The target, a bacterial GxxExxY protein, has this sequence: MAGDYDNRGGYNRHHRGGYGGHHGGRHGGHSGNRRPGGQLDELDPALTELSRRVIGCAIEVHKELGPGYPLEVYKKSLQIELKAEEIPFKADHPFEVEFDGEIVGTVTADLFIGDRFLVGIMAEHMEIGTQPRSELRAKLRAADFELGLIINFGERRLKDGLVRVLNPDKLRELRGEVDEDEYEYVDEDEEETGEKAAAGAESESDTEE

The starting design is a 76-residue minibinder: SEQFERMFRQAREDYQAALRRIFAAGRRRAEAAGGDRRGQREASDALYMELVLASFDYKSKRDQIARLEEEARRRQ

Backbone model:
Amino acid sequence: MAGDYDNRGGYNRHHRGGYGGHHGGRHGGHSGNRRPGGQLDELDPALTELSRRVIGCAIEVHKELGPGYPLEVYKKSLQIELKAEEIPFKADHPFEVEFDGEIVGTVTADLFIGDRFLVGIMAEHMEIGTQPRSELRAKLRAADFELGLIINFGERRLKDGLVRVLNPDKLRELRGEVDEDEYEYVDEDEEETGEKAAAGAESESDTEE
Amino acid sequence: SEQFERMFRQAREDYQAALRRIFAAGRRRAEAAGGDRRGQREASDALYMELVLASFDYKSKRDQIARLEEEARRRQ
Repeated sequence: MAGDYDNRGGYNRHHRGGYGGHHGGRHGGHSGNRRPGGQLDELDPALTELSRRVIGCAIEVHKELGPGYPLEVYKKSLQIELKAEEIPFKADHPFEVEFDGEIVGTVTADLFIGDRFLVGIMAEHMEIGTQPRSELRAKLRAADFELGLIINFGERRLKDGLVRVLNPDKLRELRGEVDEDEYEYVDEDEEETGEKAAAGAESESDTEE
Repeated sequence: SEQFERMFRQAREDYQAALRRIFAAGRRRAEAAGGDRRGQREASDALYMELVLASFDYKSKRDQIARLEEEARRRQ
């Protein structure tokens, strides 16, 4: 069961300036460069803003502590900062894993933020590799959420310790863009259009790359 | 393929444009703060936050493109 609103700290905390980044959640700097589909920008704006606030908290923790502490130090410090910023969360939150309608196990999120996304916390002197990404993606599938964030406090610079993990099946479901019935009913005209779009004229210019 | 190379190039160009915007905004914040030491610290913190987020967005986009490229290769 996902956590609820009981995690409201209720504090009005002084922001450390990290949450005033309203430019980062907007793509207004590219207003004349609209991209079709918007797959990389398809997250709910409120979710994007919430994740930016969590990253701001992580920046403050990393700035104050620096790398090198045990994992539990960062887990506790991030929770303190989240409470100070009045960001609701649940720590070490379990999600059930189902197979064929039956519960076959559980996975645990280090943090479950605002009943909207998952956070995995690391404190390693290494880049975030394939294993942590795959594990968080599996948790996203089990929990049925679209967004996860890995924060590795062990990096000297926090920007090198941030990874966004997406659940593509959930994103597709939320978009509703894949309409398999529509594709099955589409006539030859769209097939020709798709064929022309896939003609690969751009692949003919690969020598320029 | 050529499609994926174009996607990587577009992502890089978008990131570069974002950096130009971020640094321009950072200069404006620092100018508005003038000689106020607290204001200068706040401007620096905001700039750092924006840079971290832009780097994070760029890395995330590149990861998605690489995933799509790998999936396309496996299907062949």

The site spans target helices bearing Arg52, Ile55, Ile59, Lys63 and Lys159, and strands bearing Leu149 and Leu162 through Arg164. The binder lays its second helix across this surface. All structures and verdicts on binding here come from prediction, with no experiment behind them. Each design is made from the current lead, the best so far, and compared with it.

What happens if the starting binder takes Arg29→Glu and Leu53→Phe? The design is inferior by the score. Leu53, on the second helix, rests against target Arg52 and Ile55, while Arg29, on the first, only grazes target His23. The variant cannot be placed reliably, so crowding by the larger ring is just one possible reason.

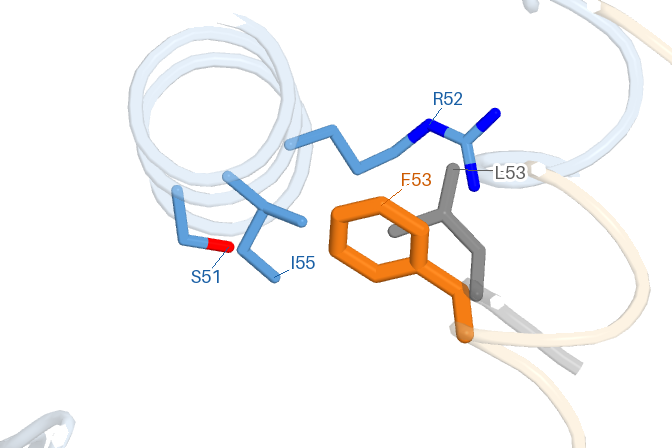
Leu53→Phe is overlaid on the earlier pose near target Ser51, Arg52 and Ile55, with the old side chain gray, the new one orange and the target blue. These views use one predicted model apiece and draw its polar contacts as dashes; the text goes by what most predictions agree on, which may be fewer bonds.

How about Glu50→Gln with Ser60→Glu, both on the second helix? The calculation strongly disfavors them. In the current lead, Glu50 forms a salt bridge with target Arg52, and Ser60 lies against target Arg164. Losing a charge pair or lengthening a small side chain could each hurt, but no dependable pose emerges to show the new contacts.

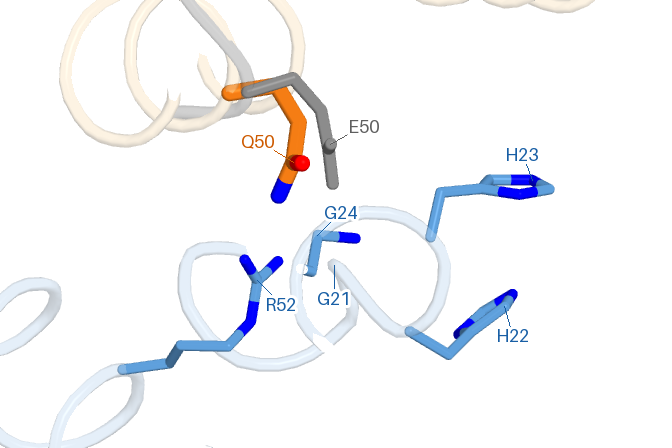
Glu50→Gln is overlaid on the earlier pose near target His22, His23 and Arg52.

What would you expect from Glu2→Ser and Asp57→Glu? Predicted binding is about the same. Binder position 2 makes no lasting contact either way. The longer Glu57 reaches target Arg164, forming a salt bridge that aspartate lacks, but the binder also sits differently. An added charge pair need not bring a net gain.

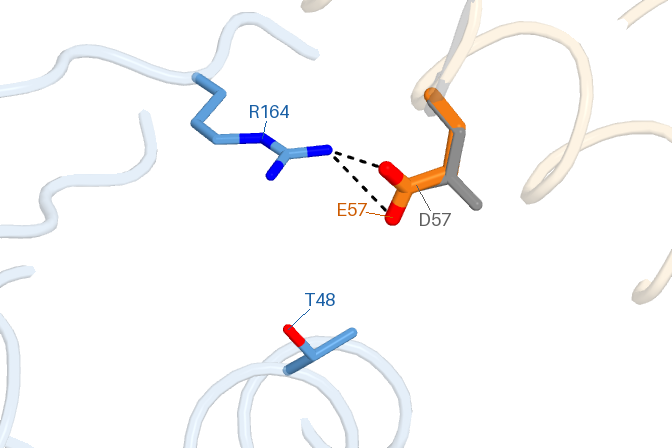
Asp57→Glu is shown in the new pose with target Thr48 and Arg164.

And from Ala17→Tyr with Glu50→Asp? The design is roughly level by the score, so the start remains the current lead. Binder position 17 holds no steady contact before or after, and in an altered pose the shorter Asp50 loses the bridge to target Arg52. That bridge therefore seems dispensable.

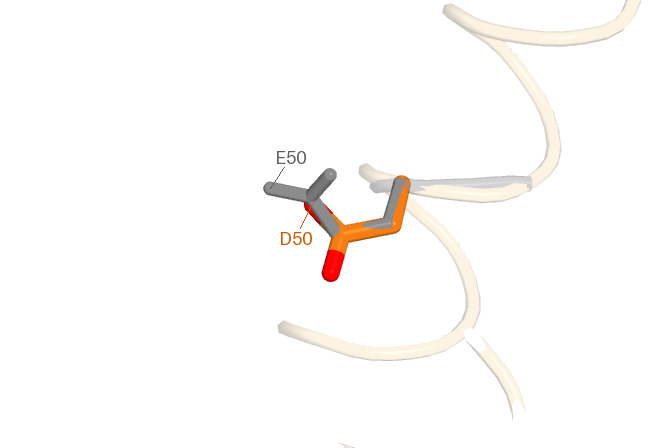
Glu50→Asp is shown with no target residue near enough to draw.

Where do Arg41→Lys and Lys61→Ala, on the second helix, take us? The design is predicted to bind much more tightly and becomes the current lead. Binder Lys61 lies against target Leu40, whereas alanine only brushes Pro36, Gly37 and Leu40. Arg41 has no steady partner, and its replacement comes near target Lys63, a like charge. Neither contact obviously explains the gain. Trimming Lys61 may let the helix settle into its shifted pose, but the credit belongs to the pair.

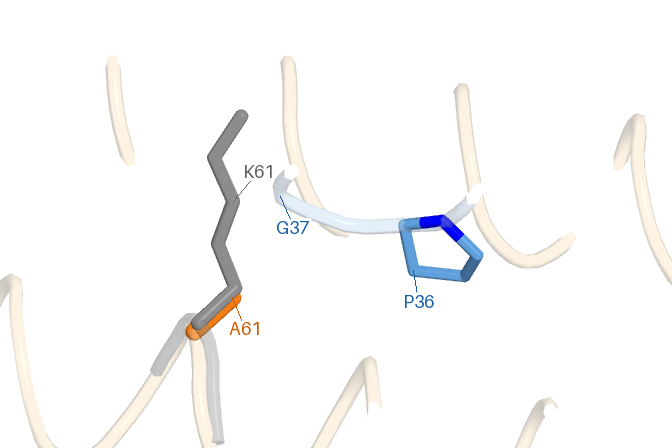
Lys61→Ala is shown in the new pose with target Pro36 and Gly37.

With those carried forward, what do Arg21→Glu and Met49→Glu do? They leave predicted binding essentially unchanged and are not kept. On the first helix, position 21 loses a hydrogen bond to the backbone of target Gly32 and a contact with Asn33. On the second, Met49 touches target Gly56 and Ile59, while Glu49 retains only Ile59 as the pose shifts. Both mutations may be neutral, or their effects may cancel.

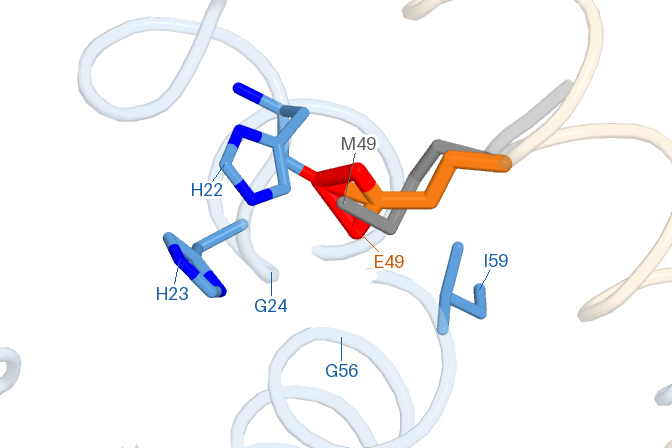
Met49→Glu is shown in the new pose near target His23, Gly56 and Ile59.

What of the neighboring mutations Tyr58→Asn and Lys59→Ala? They are predicted to weaken binding greatly. Binder Tyr58 only skims target Pro36, but Lys59 donates a hydrogen bond to the backbone of target Leu162. Neither replacement keeps a contact, the binder shifts, and its Gln64 loses a hydrogen bond to target Arg164. The lysine plausibly pins the helix to the strand, something a methyl group cannot do, although its effect is not isolated.

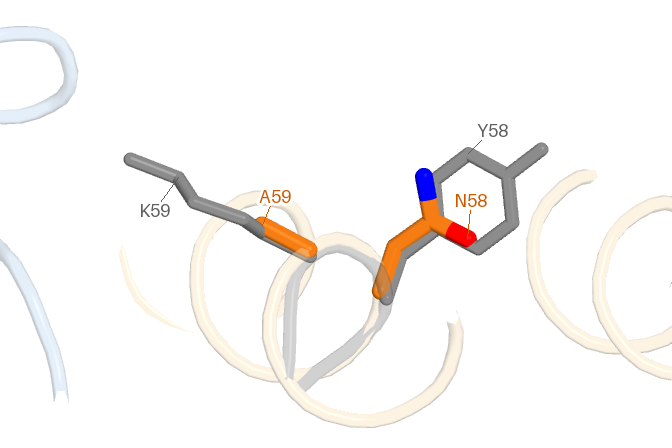
Lys59→Ala and Tyr58→Asn are shown with no target residue within drawing range.

How does Met49→Glu fare when paired with Arg12→Glu? This design is superior by the score, and both mutations pass into the current lead. Binder position 12, on the first helix, has no stable contact in either form. Glu49 again keeps target Ile59 and gives up Gly56, with a shift in pose. These contacts do not explain the gain, and since the earlier pairing makes no difference, Glu49 alone cannot claim it.

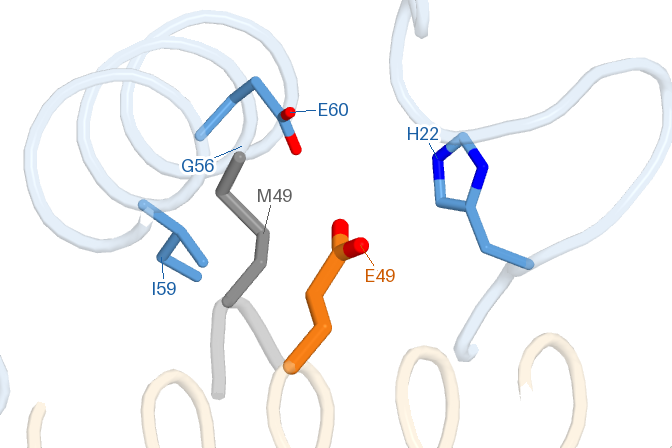
Met49→Glu is shown with target His22, Gly56, Ile59 and Glu60.

What follows from Ser55→Ala and Gln64→Glu? The design is predicted to bind far more weakly. Binder position 55 touches target Lys159 either way, while position 64 moves from target Asp41 to Leu40 in a different pose. Repulsion between the new carboxylate and Asp41 is a reasonable guess, though the lost serine hydroxyl may matter too.

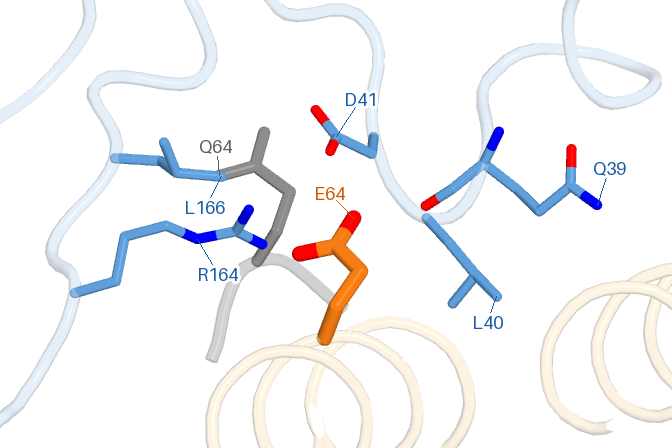
Gln64→Glu is shown with target Leu40, Asp41, Arg164 and Leu166.

How does the calculation treat Phe56→Asp with Ala61→Asp? It disfavors them heavily. Binder Phe56 nestles among target Ile55, Leu149, Leu162, Val163 and Arg164, spanning helix and strands. Aspartate holds none of these contacts, and the pose changes. Binder position 61 has no steady partner before or after, so the likelier cause is trading a large ring for a small charged group at a mostly hydrophobic patch.

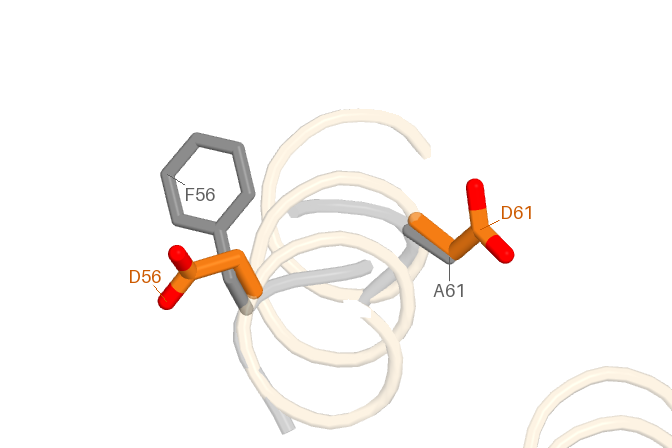
Phe56→Asp and Ala61→Asp are shown without target residues, none being close enough.

What is your guess for Tyr48→Pro and Glu49→Leu? The design is far inferior by the score. In the current lead, Tyr48 leans on target Ile59 and Lys63, and Glu49 also meets Ile59. The variant has no trustworthy pose. Proline removes the aromatic ring and lacks the backbone hydrogen that a helix relies on, making it the stronger suspect without clearing the leucine.

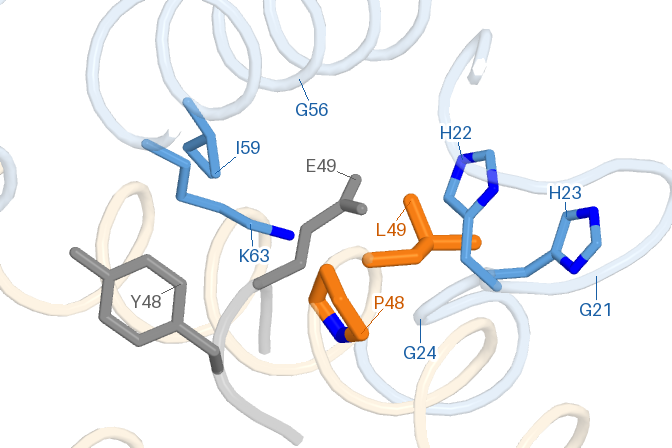
Glu49→Leu and Tyr48→Pro are overlaid on the earlier pose near target Gly56, Ile59 and Lys63.

What about Glu49→Arg with Val52→Phe? Much weaker binding is predicted. Binder Val52 sits against target Ile59 and Lys159. Phenylalanine also reaches Ile55, Leu158 and Leu162, but in a different pose, where binder Arg49 touches target Gly56 instead of Ile59. The ring may be too bulky for the original fit. Touching more residues does not guarantee a better interface.

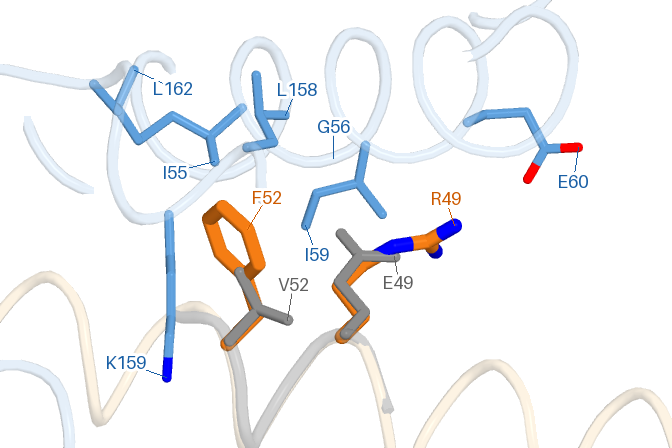
Val52→Phe and Glu49→Arg are shown in the new pose with target Ile55, Gly56, Ile59 and Lys159.

Which way do Leu53→Gln and Ser55→Glu move the prediction? They are strongly disfavored. Binder Gln53 keeps leucine's contacts with target Arg52 and Ile55 and adds a hydrogen bond to the Arg52 backbone. Binder Glu55 stays against target Lys159 and adds a salt bridge to it. The pose changes, however, and the new bonds may not repay the cost of stripping water from polar groups.

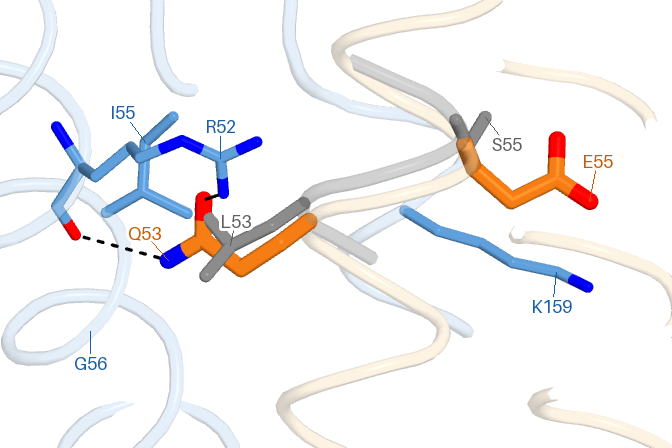
Leu53→Gln and Ser55→Glu are shown with target Arg52, Ile55, Gly56 and Lys159.

What if an acid moves along the helix, through Asp45→Ser and Ser60→Asp? This is predicted to weaken binding sharply. The salt bridge from binder Asp45 to target Lys63 becomes a hydrogen bond, while position 60 adds a salt bridge to its contact with target Arg164. The pose shifts, and binder Lys41 is no longer near Lys63. Those apparent benefits may be outweighed by losing Asp45, or position 60 may suit acids poorly, as the earlier glutamate design also hints.

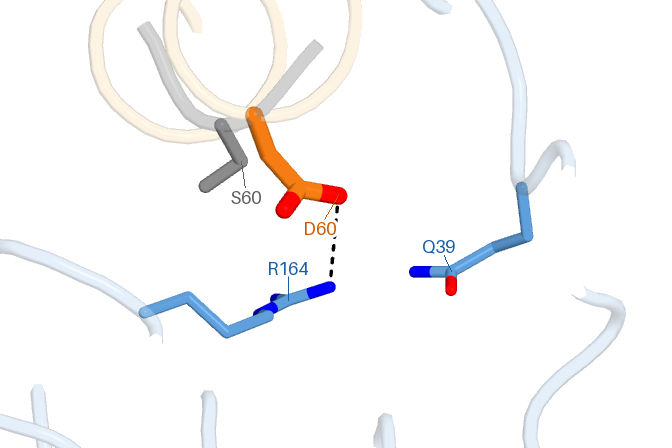
Ser60→Asp is shown with target Gln39 and Arg164.

How does Glu50→Asp do alongside Val52→His? The design scores as far inferior, and its placement is uncertain. Binder Glu50 has no steady contact in the current lead, and aspartate there is tolerated in an earlier design. Suspicion thus falls on histidine, which is larger and more polar than the valine lying against target Ile59 and Lys159.

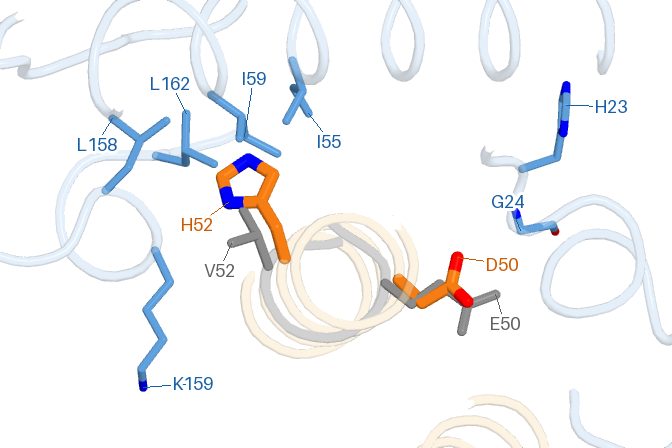
Val52→His and Glu50→Asp are overlaid on the earlier pose near target Ile55, Ile59 and Lys159.

What comes of Arg21→Lys and Ala54→Leu? The calculation has no real preference, and the current lead stands. Binder position 21 loses a glancing contact with target Asn33, while position 54, previously unengaged, meets target Pro36 as the pose shifts. These loop contacts seem to count for little, or to offset each other.

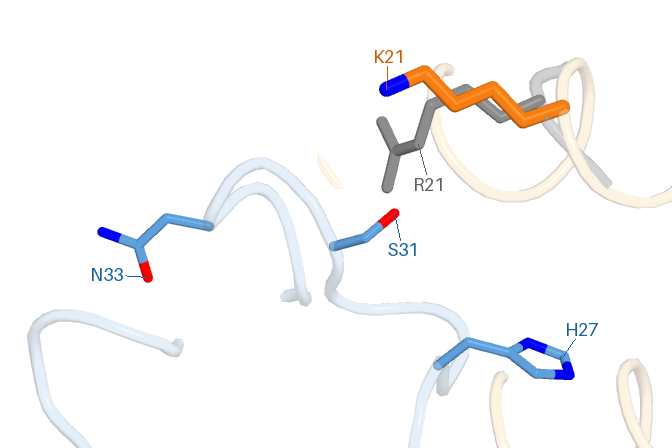
Arg21→Lys is shown with target His27, Ser31 and Asn33.

The best design overall carries Arg12→Glu, Arg41→Lys, Met49→Glu and Lys61→Ala. It is far superior to the start by the score, and its interface is predicted with confidence. Its sequence is: SEQFERMFRQAEEDYQAALRRIFAAGRRRAEAAGGDRRGQKEASDALYEELVLASFDYKSARDQIARLEEEARRRQ

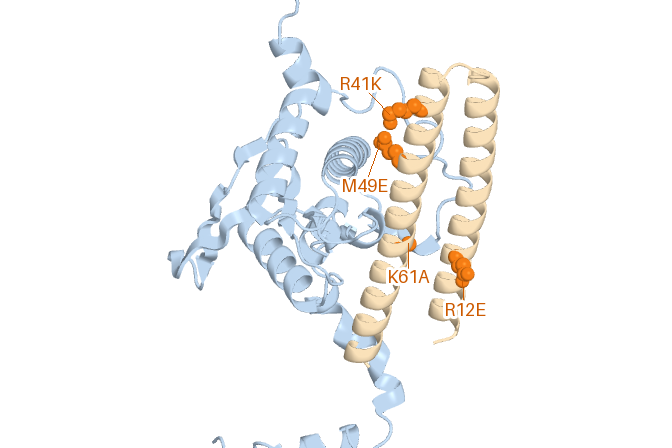
The final complex shows the target in pale blue and the binder in pale orange, with side chains that differ from the start as orange spheres.

What, then, does this target want? The predictions favor a helix with a hydrophobic center: Tyr48 against target Ile59 and Lys63, a compact Val52 against Ile59 and Lys159, an aliphatic Leu53 against Arg52 and Ile55, and an aromatic Phe56 where the target's helix meets its strands. Around these, they favor keeping binder Asp45 paired with target Lys63, Lys59 bonded to the target backbone at Lys159 and Leu162, small serines at binder positions 55 and 60, and a neutral Gln64 beside target Asp41. Binder Asp57 and Asp63 add bridges to target Arg52 and Arg133, of unproven importance.

The calculation favors binder Lys41 with Ala61, and Glu12 with Glu49, as pairs. It disfavors designs with proline in the contact helix, rings at 52 or 53, a polar residue in place of Leu53 or Phe56, or acids at 55, 60 or 64, even when a new salt bridge appears. Because every design changes two residues, each single-position preference remains an inference.